Designing a minibinder against an Actinomycetes dioxygenase family protein

An aspartate stands out from a target helix, near a run of small alanines and a glycine. This site belongs to a 2,4'-dihydroxyacetophenone dioxygenase family protein from Actinomycetes, and the binder is a 92-residue helical minibinder. All structures and binding effects here are computed estimates that experiments would have to confirm.

Target sequence: MQPIAVSTDIPLEIAVDAIPDDDRVWVPQAPGVFFRPLFINTVTGQWCNLLKVTRSGIVSRHRHPGIVVGYVVKGEWKYDEHEWTAREGGFVYEPPGEIHTLRVPEHCTEMITFFNISGAMIYLDDDGRQAGYEDAFTKLDMCRAHYAGNGLGAGYADQFRR

Starting binder: SRLDEMPEEFIERFERDFERYYEQNKEKFLDLIRKVRENGGEEEEYEVIIGSYARMFLAQYMMDASREQREAAYEYVVEYLRREADEYLRSQ

The predicted pose of the binder on its target:
Amino acid sequence: MQPIAVSTDIPLEIAVDAIPDDDRVWVPQAPGVFFRPLFINTVTGQWCNLLKVTRSGIVSRHRHPGIVVGYVVKGEWKYDEHEWTAREGGFVYEPPGEIHTLRVPEHCTEMITFFNISGAMIYLDDDGRQAGYEDAFTKLDMCRAHYAGNGLGAGYADQFRR
Amino acid sequence: SRLDEMPEEFIERFERDFERYYEQNKEKFLDLIRKVRENGGEEEEYEVIIGSYARMFLAQYMMDASREQREAAYEYVVEYLRREADEYLRSQ
């Protein structure tokens, strides 16, 4: 019996170890802040990664025009603007438009959260001015540049692009 | 260059924005260039880093510009970053 033919137009699935032993997969974003790409959709502008933070305190101040969904793999974090804490095993839905000050508590030495982001992240300085901008395309470029420089090769990033 | 053919107001904006961008990213950019040589990397790997940093500049500063303006800026930035990388490698 022959397998059922599948259209070559259907994009390939992605199935990877999210946290492999090879630390080269982690792309530096800021001091003590790294991301690991999982899925970068250059058609829809959706992108997913793990964010790893290896220090406590303020990680970023940002807003996003689209929604963000998160799942806490390890550790915990909170937004200063809200009373709740995103705890290990917790799920977070973030509505569009809010300004968030992401903080890792003093007792947390490592935090890892899966984030699924629709559109962009707009980073803000203390005065509320735009200090950075990220979307599916800049994340892909960050990955390509980092992997080109660290020995994995720039093409390693392409397995996550759809 | 194609950038020299753009309106003076755009050129002034570009020069300001790119100067700020490069000052913020120069150290990381050159560090990656150095690492490619240390790892015995091919010329393609250098061009990937150069192109990536040029596109990230456009994404942050130039998405409200016309396509012609973005193309002119991209060409200038790629050439600038290539010269910076070449000069840095010769100094090592």
């Amino acid at each position: 019996m022959q397998p059922i033919a599948v259209s070559t137009d259907i994009p390939l699935e992605i199935a990877v170890d999210a946290i492999p032993d090879d630390d080269r997969v982690w792309v530096p974003q800021a001091p003590g802040v790294f991301f690991r790409p999982l899925f970068i959709n250059t058609v829809t502008g959706q992108w997913c990664n793990l964010l790893k933070v290896t220090r406590s305190g303020i990680v970023s101040r940002h807003r996003h025009p689209g929604i963000v969904v998160g799942y806490v793999v390890k550790g915990e974090w909170k937004y200063d603007e809200h009373e709740w804490t995103a705890r290990e095993g917790g799920f977070v839905y973030e509505p569009p438009g809010e300004i968030h000050t992401l903080r890792v508590p003093e007792h947390c030495t490592e935090m890892i959260t899966f984030f699924n982001i629709s559109g962009a992240m707009i980073y803000l300085d203390d005065d509320g001015r735009q200090a950075g901008y990220e979307d599916a395309f800049t994340k892909l470029d960050m990955c390509r540049a980092h992997y080109a420089g660290n020995g994995l090769g720039a093409g390693y990033a392409d397995q996550f692009r759809r | 260059s194609r950038l020299d053919e753009m309106p003076e107001e755009f050129i002034e904006r570009f020069e300001r924005d790119f100067e700020r961008y490069y000052e913020q990213n120069k150290e990381k950019f050159l560090d990656l260039i150095r690492k490619v040589r240390e790892n015995g990397g091919e010329e393609e790997e250098y061009e990937v880093i150069i192109g990536s940093y040029a596109r990230m500049f456009l994404a942050q500063y130039m998405m409200d510009a016309s396509r012609e303006q973005r193309e002119a800026a991209y060409e200038y930035v790629v050439e600038y970053l290539r010269r910076e990388a070449d000069e840095y490698l010769r100094s090592q």

The aspartate is target D141, which meets S52, R55 and M56 on binder helix 2. Binder helix 1 lies across target A145, H146 and G149. Every edit is to the binder, and each step starts from the running best, initially the starting design.

1. Where does the V48L variant stand relative to the running best in binding the target? Prediction: Behind it, so the edit is dropped. On helix 2, leucine touches target R144 and A154 just as valine does, while binder Y53 loses target A145. The longer side chain may nudge the helix away without finding new partners.

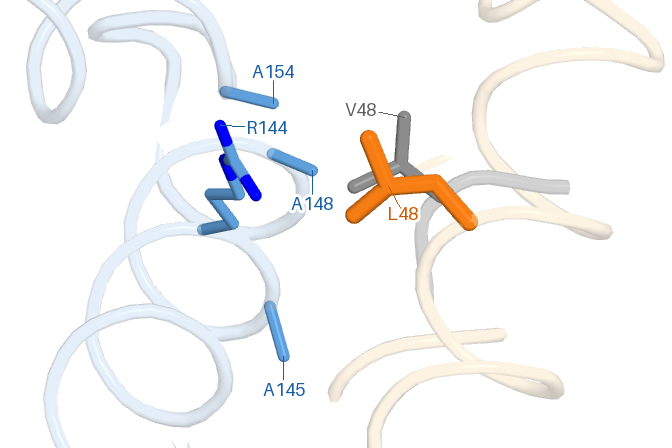
V48L near target R144, A145, A148 and A154, with the old side chain gray, the new one orange and target residues blue. Each close-up shows one of several predicted models, with close polar atoms joined by dashes; the description keeps to bonds found in a majority of the models.

2. If the running best acquires R67P, which way does binding move? Prediction: Upward, and the edit is carried forward. Neither residue has a lasting contact with the target, so the interface offers no explanation. Position 67 begins helix 3, where proline's rigid ring can be well accommodated and may steady the fold.

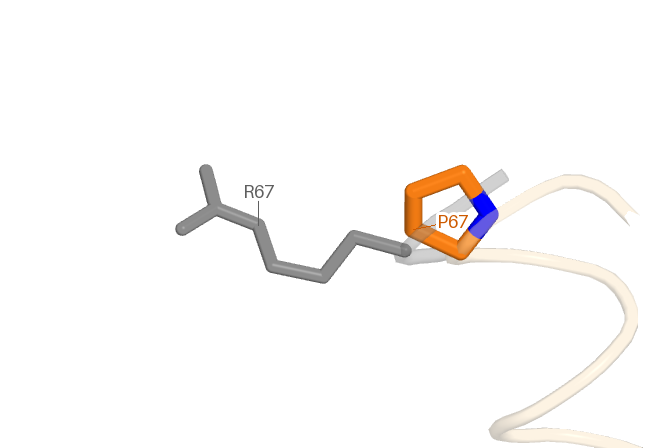
R67P, with no target residue close enough to draw.

3. Would I11V, K28F and V36A be a setback for this binder? Prediction: No, an advance, and all three are kept. All lie on helix 1, with position 11 off the interface. Lysine 28 only grazes target P28, whereas phenylalanine rests on target A30 and P31. Valine 36 brushes target A148 and G149, whereas alanine forms a backbone-to-backbone hydrogen bond with G149, perhaps because it allows a closer approach. Binder N39 gains target G151, while binder K35 and I49 lose packing. This step alone cannot apportion the credit.

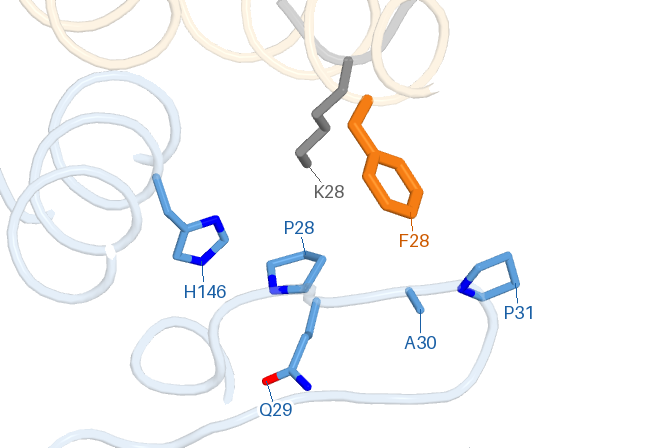
K28F beside target P28, Q29, A30, P31 and H146.

4. With L3F, A36V and I49V, is the result a stronger or weaker binder? Prediction: Weaker, and the set is discarded. Loop position 3 stays off the target, and position 49 on helix 2 touches target A145 either way. Valine 36 gives up the backbone bond to target G149, and binder E45 loses target A148, although binder K35 regains G149. The missing bond is a plausible cause, but the edits are not separated here.

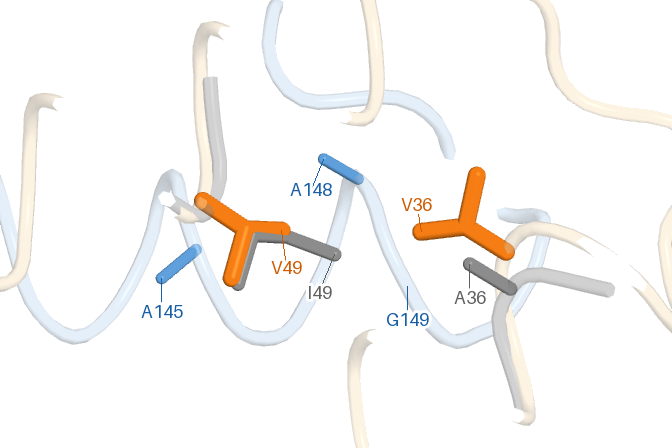
I49V and A36V with target A145, A148 and G149.

5. Do N39Y and A59I make this a better binder? Prediction: No, a worse one, and neither stays. On helix 1, tyrosine lies against target N150 and G151 but lacks asparagine's hydrogen bond to the G149 backbone. On helix 2, isoleucine reaches beyond target Y133 to F137 and T138. Meanwhile, binder S52 and Q60 lose their bonds to the backbone of target D141 and A131. Added bulk seems a poor trade for these polar links.

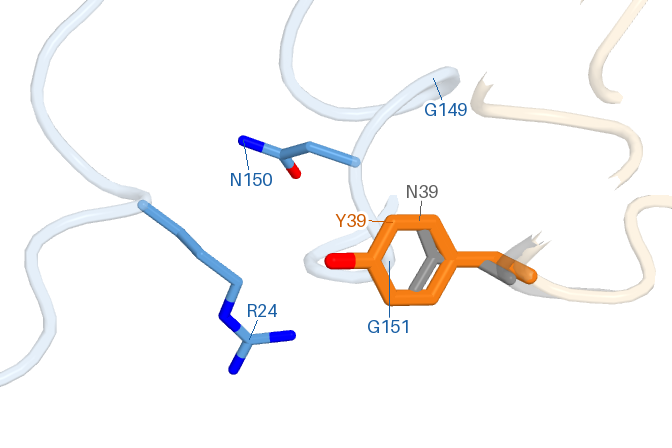
N39Y among target R24, G149, N150 and G151.

6. Do F28K and R83E improve binding, or are they a liability? Prediction: Neither; they are about neutral, and the running best is unchanged. Lysine gives up the ring's contacts with target A30 and P31, while binder I49 picks up target A148. Position 83, on helix 3, is off the interface. Binder F28 therefore looks dispensable, unless R83E masks its loss.

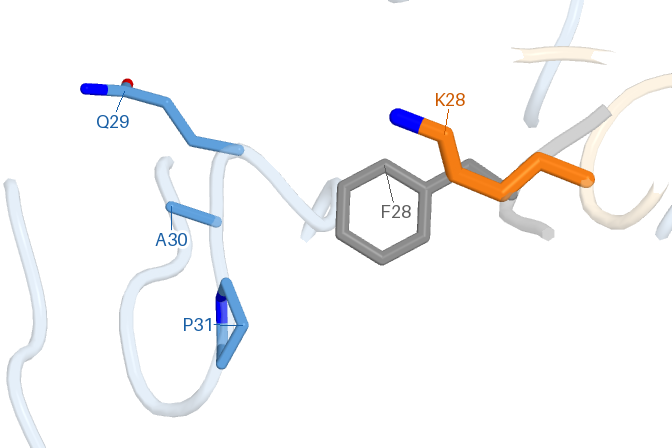
F28K near target Q29, A30 and P31.

7. Where does S52N stand relative to the running best? Prediction: Far behind, and it is rejected. Serine, in the middle of helix 2's binding face, sits against target D141 and hydrogen-bonds to its backbone. With asparagine, the binder cannot be placed reliably on the target. Asparagine can also form hydrogen bonds, so its larger size is the likelier problem.

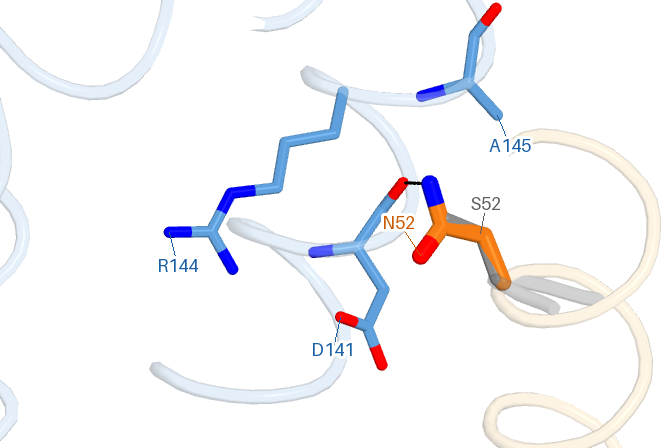
S52N with target D141, R144 and A145.

8. Suppose the running best takes on V48L and I49F: which way does binding go? Prediction: Sharply downward, so both are dropped. On helix 2, V48 fits against target R144, A148 and A154, and I49 against A145. The variant has no dependable binding arrangement. Leucine alone was unfavorable in step 1, and an adjacent ring probably adds crowding against this flat, alanine-rich surface.

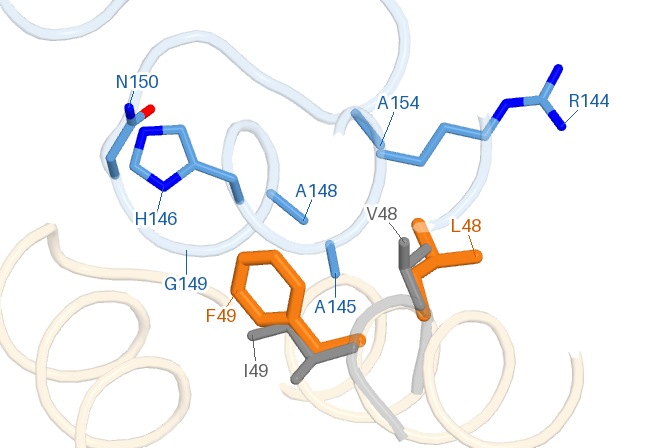
V48L and I49F, overlaid on the earlier design's pose, near target R144, A145, A148 and A154.

9. Would E5L and E45D be a move backward? Prediction: No, a move forward, and both join the running best. Loop position 5 has no persistent target contact before or after. On helix 2, aspartate touches target A148 as glutamate does, keeping the charge on a shorter side chain. The contacts explain neither the gain nor which edit supplies it.

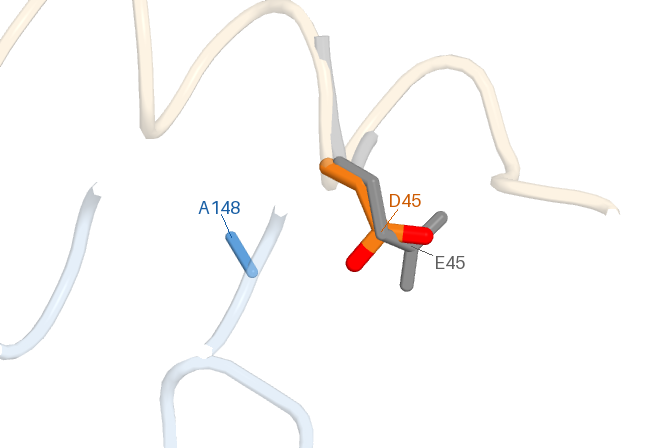
E45D next to target A148.

10. Would you call the variant with E8P, A65L and S66N stronger or weaker? Prediction: Weaker, and none is retained. Position 8 on helix 1 and loop positions 65 and 66 all stay clear of the target. Even so, binder Q60 loses target A131 and G132, and binder D45 loses A148, while binder L32 and S52 gain packing. An indirect shift of the helices may be responsible.

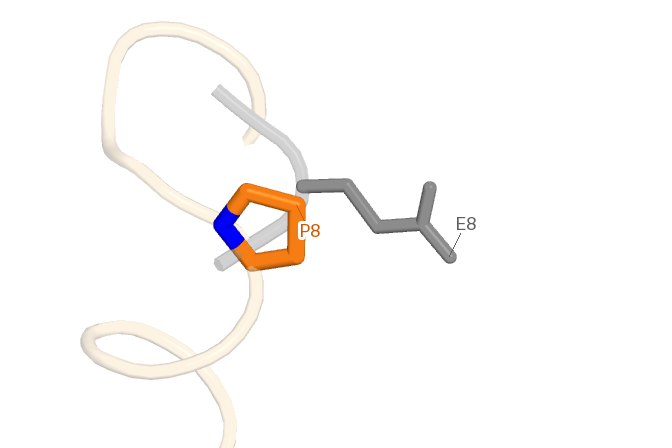
E8P, with no target residue within drawing range.

11. Do Y53H, M56D and Q60V, all on helix 2, yield a better binder? Prediction: No, a much worse one, which is set aside. Histidine loses tyrosine's contact with target A145. Methionine spans target T138, D141 and M142, but aspartate only skims Y133. Valine keeps target G132 and swaps the A131 hydrogen bond for a backbone bond with Q130. Replacing methionine with an acid near target D141 could cost packing and add repulsion, though no edit is isolated.

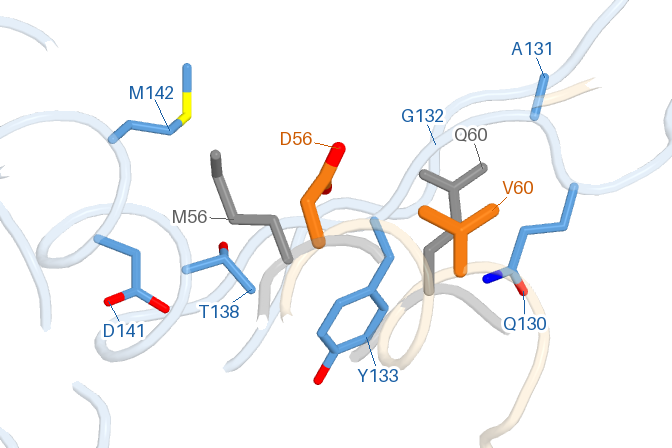
Q60V and M56D near target Q130, A131, G132, Y133, T138, D141 and M142.

12. Is F18L an improvement or a liability for binding? Prediction: A liability, so phenylalanine stays. Neither residue at this helix 1 position engages the target. Yet binder N39 loses target G151, D45 loses target A148, and Q60 loses its bond to target A131, while S52 gains target A145. The ring may support the binder's own fold.

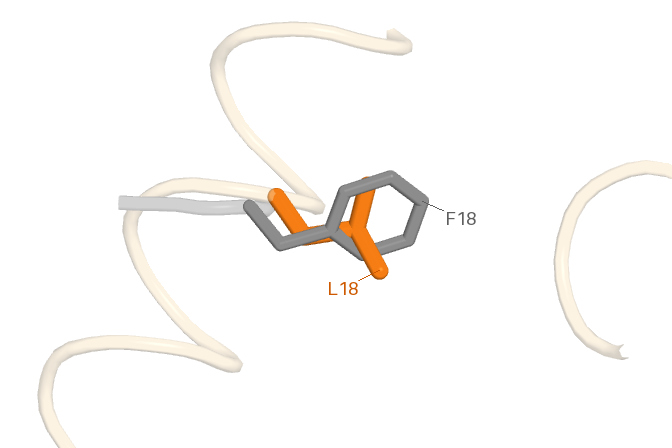
F18L, with no target residue near enough to show.

13. How does A36R compare with the running best in binding the target? Prediction: It falls far behind and is not kept. The backbone bond to target G149 survives, and binder I49 even gains target A148, so the contacts do not account for the drop. A long, charged side chain may be hard to accommodate where the two backbones meet.

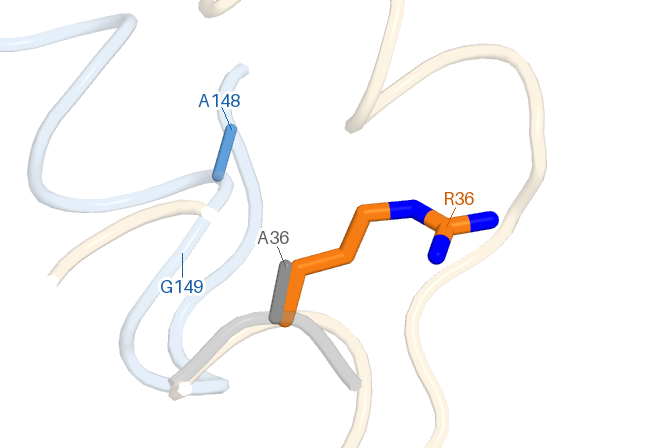
A36R beside target A148 and G149.

14. If K35Y and S52N enter the running best, which direction does binding take? Prediction: Steeply downward, and both are discarded. Lysine 35 on helix 1 only just reaches target G149, while serine 52 bonds to the target D141 backbone. The variant has no trustworthy placement. S52N does this alone in step 7, so all that can be said of tyrosine is that it offers no rescue.

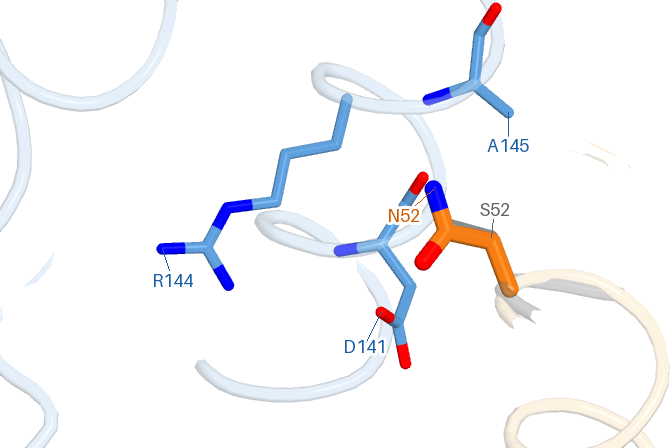
S52N, overlaid on the earlier design's pose, with target D141, R144 and A145.

15. Would F28Q, Y53E and R55Y set this binder back? Prediction: Yes, binding worsens greatly, and the set is dropped. F28 now rests on target P28 and A30, Y53 on target A145, and R55, on helix 2, forms a salt bridge with target D141. The variant's position on the target is uncertain. Removing a positive charge and adding a negative one near D141 is a plausible cause, as is losing the ring contacts.

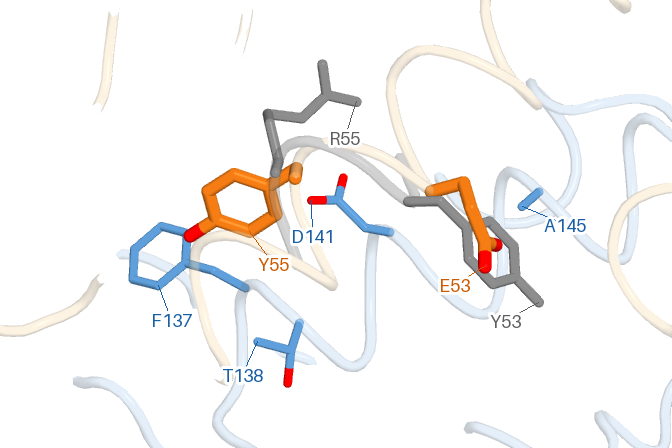
R55Y and Y53E near target F137, T138, D141 and A145.

16. With A36V alone, is the binder stronger or weaker? Prediction: Weaker, so alanine remains. The backbone bond to target G149 gives way to glancing contact with A148 and G149. Binder N39 also loses target G151, and D45 loses target A148. This isolates one edit from steps 3 and 4 and, together with A36R, suggests that position 36 needs a small side chain.

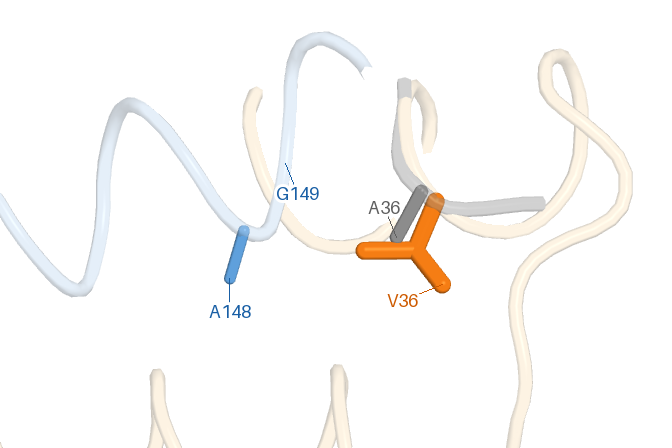
A36V beside target A148 and G149.

17. Do V48K, S52A and R55F make a better binder? Prediction: No, a far worse one, and none is adopted. No reliable complex emerges. The edits put a positive charge where valine meets target R144, remove the hydroxyl beside the target D141 backbone, and eliminate the salt bridge to D141. Any of these could contribute.

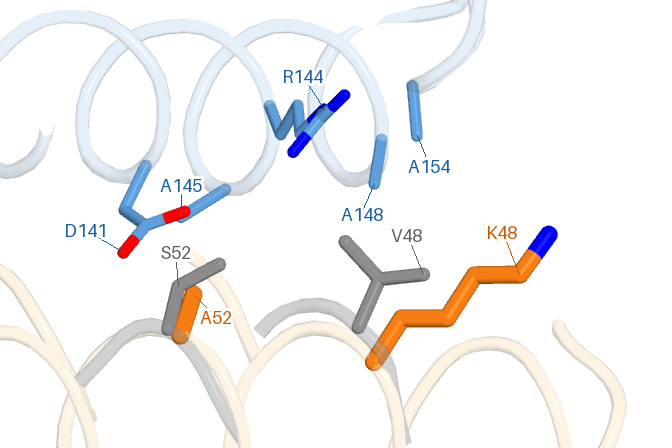
V48K and S52A with target D141, R144, A145, A148 and A154.

18. Do N39S, I49W and R55Y help binding or hinder it? Prediction: They hinder it severely and are rejected. The original residues bond to the target G149 backbone, cover target A145 and pair with target D141, respectively. The variant finds no convincing fit. Serine may be too short, tryptophan too bulky, and tyrosine lacks the charge, but their effects cannot be disentangled.

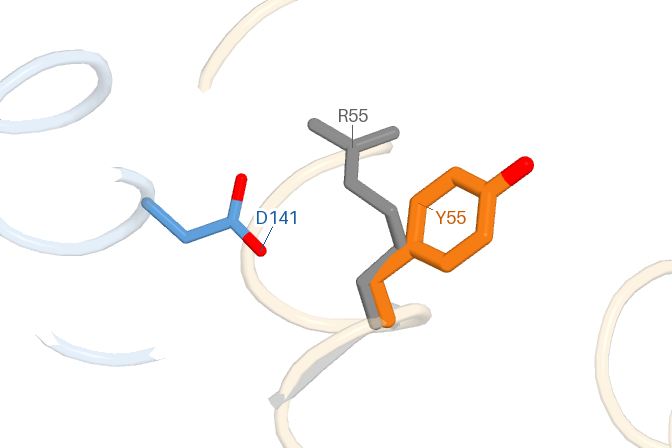
R55Y, overlaid on the earlier design's pose, beside target D141.

The overall best is the design from step 9, carrying E5L, I11V, K28F, V36A, E45D and R67P. It is predicted to bind far better than the start, with a confidently modelled interface.

Final binder: SRLDLMPEEFVERFERDFERYYEQNKEFFLDLIRKARENGGEEEDYEVIIGSYARMFLAQYMMDASPEQREAAYEYVVEYLRREADEYLRSQ

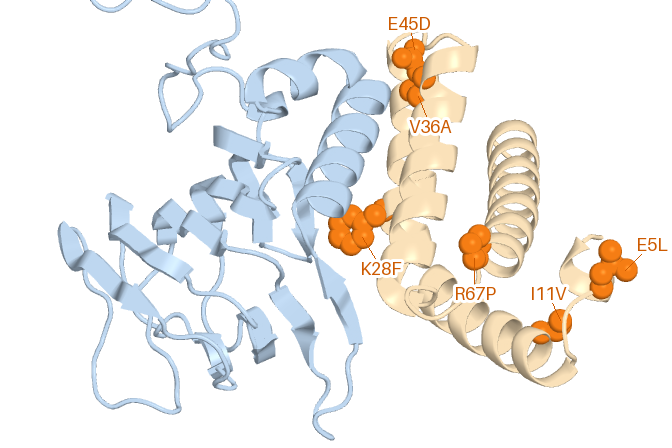
The final complex, with the target pale blue, the binder pale orange and side chains that differ from the start as orange spheres.

The predictions favor a close fit along the target helix. Around target D141, they favor a small serine at binder position 52, a positive arginine at 55 and a hydrophobic methionine at 56, although the last two are changed only alongside other edits. At target G149, they favor alanine at binder position 36 and asparagine at 39, both bonding to the backbone.

Between these anchors, the preferred design covers target R144 to A148 with nonpolar surfaces from binder L32, V48, I49 and Y53, joined by D45. Binder A59 and Q60 meet the target strand from A131 to Y133, with Q60 supplying a hydrogen bond. Binder F28 appears optional, while P67 and F18 are favored without touching the target.

The predictions argue most directly against larger side chains at binder positions 36, 48 and 52. More tentatively, they discourage big rings at 49, acids at 53 or 56, and losing the positive charge that faces target D141.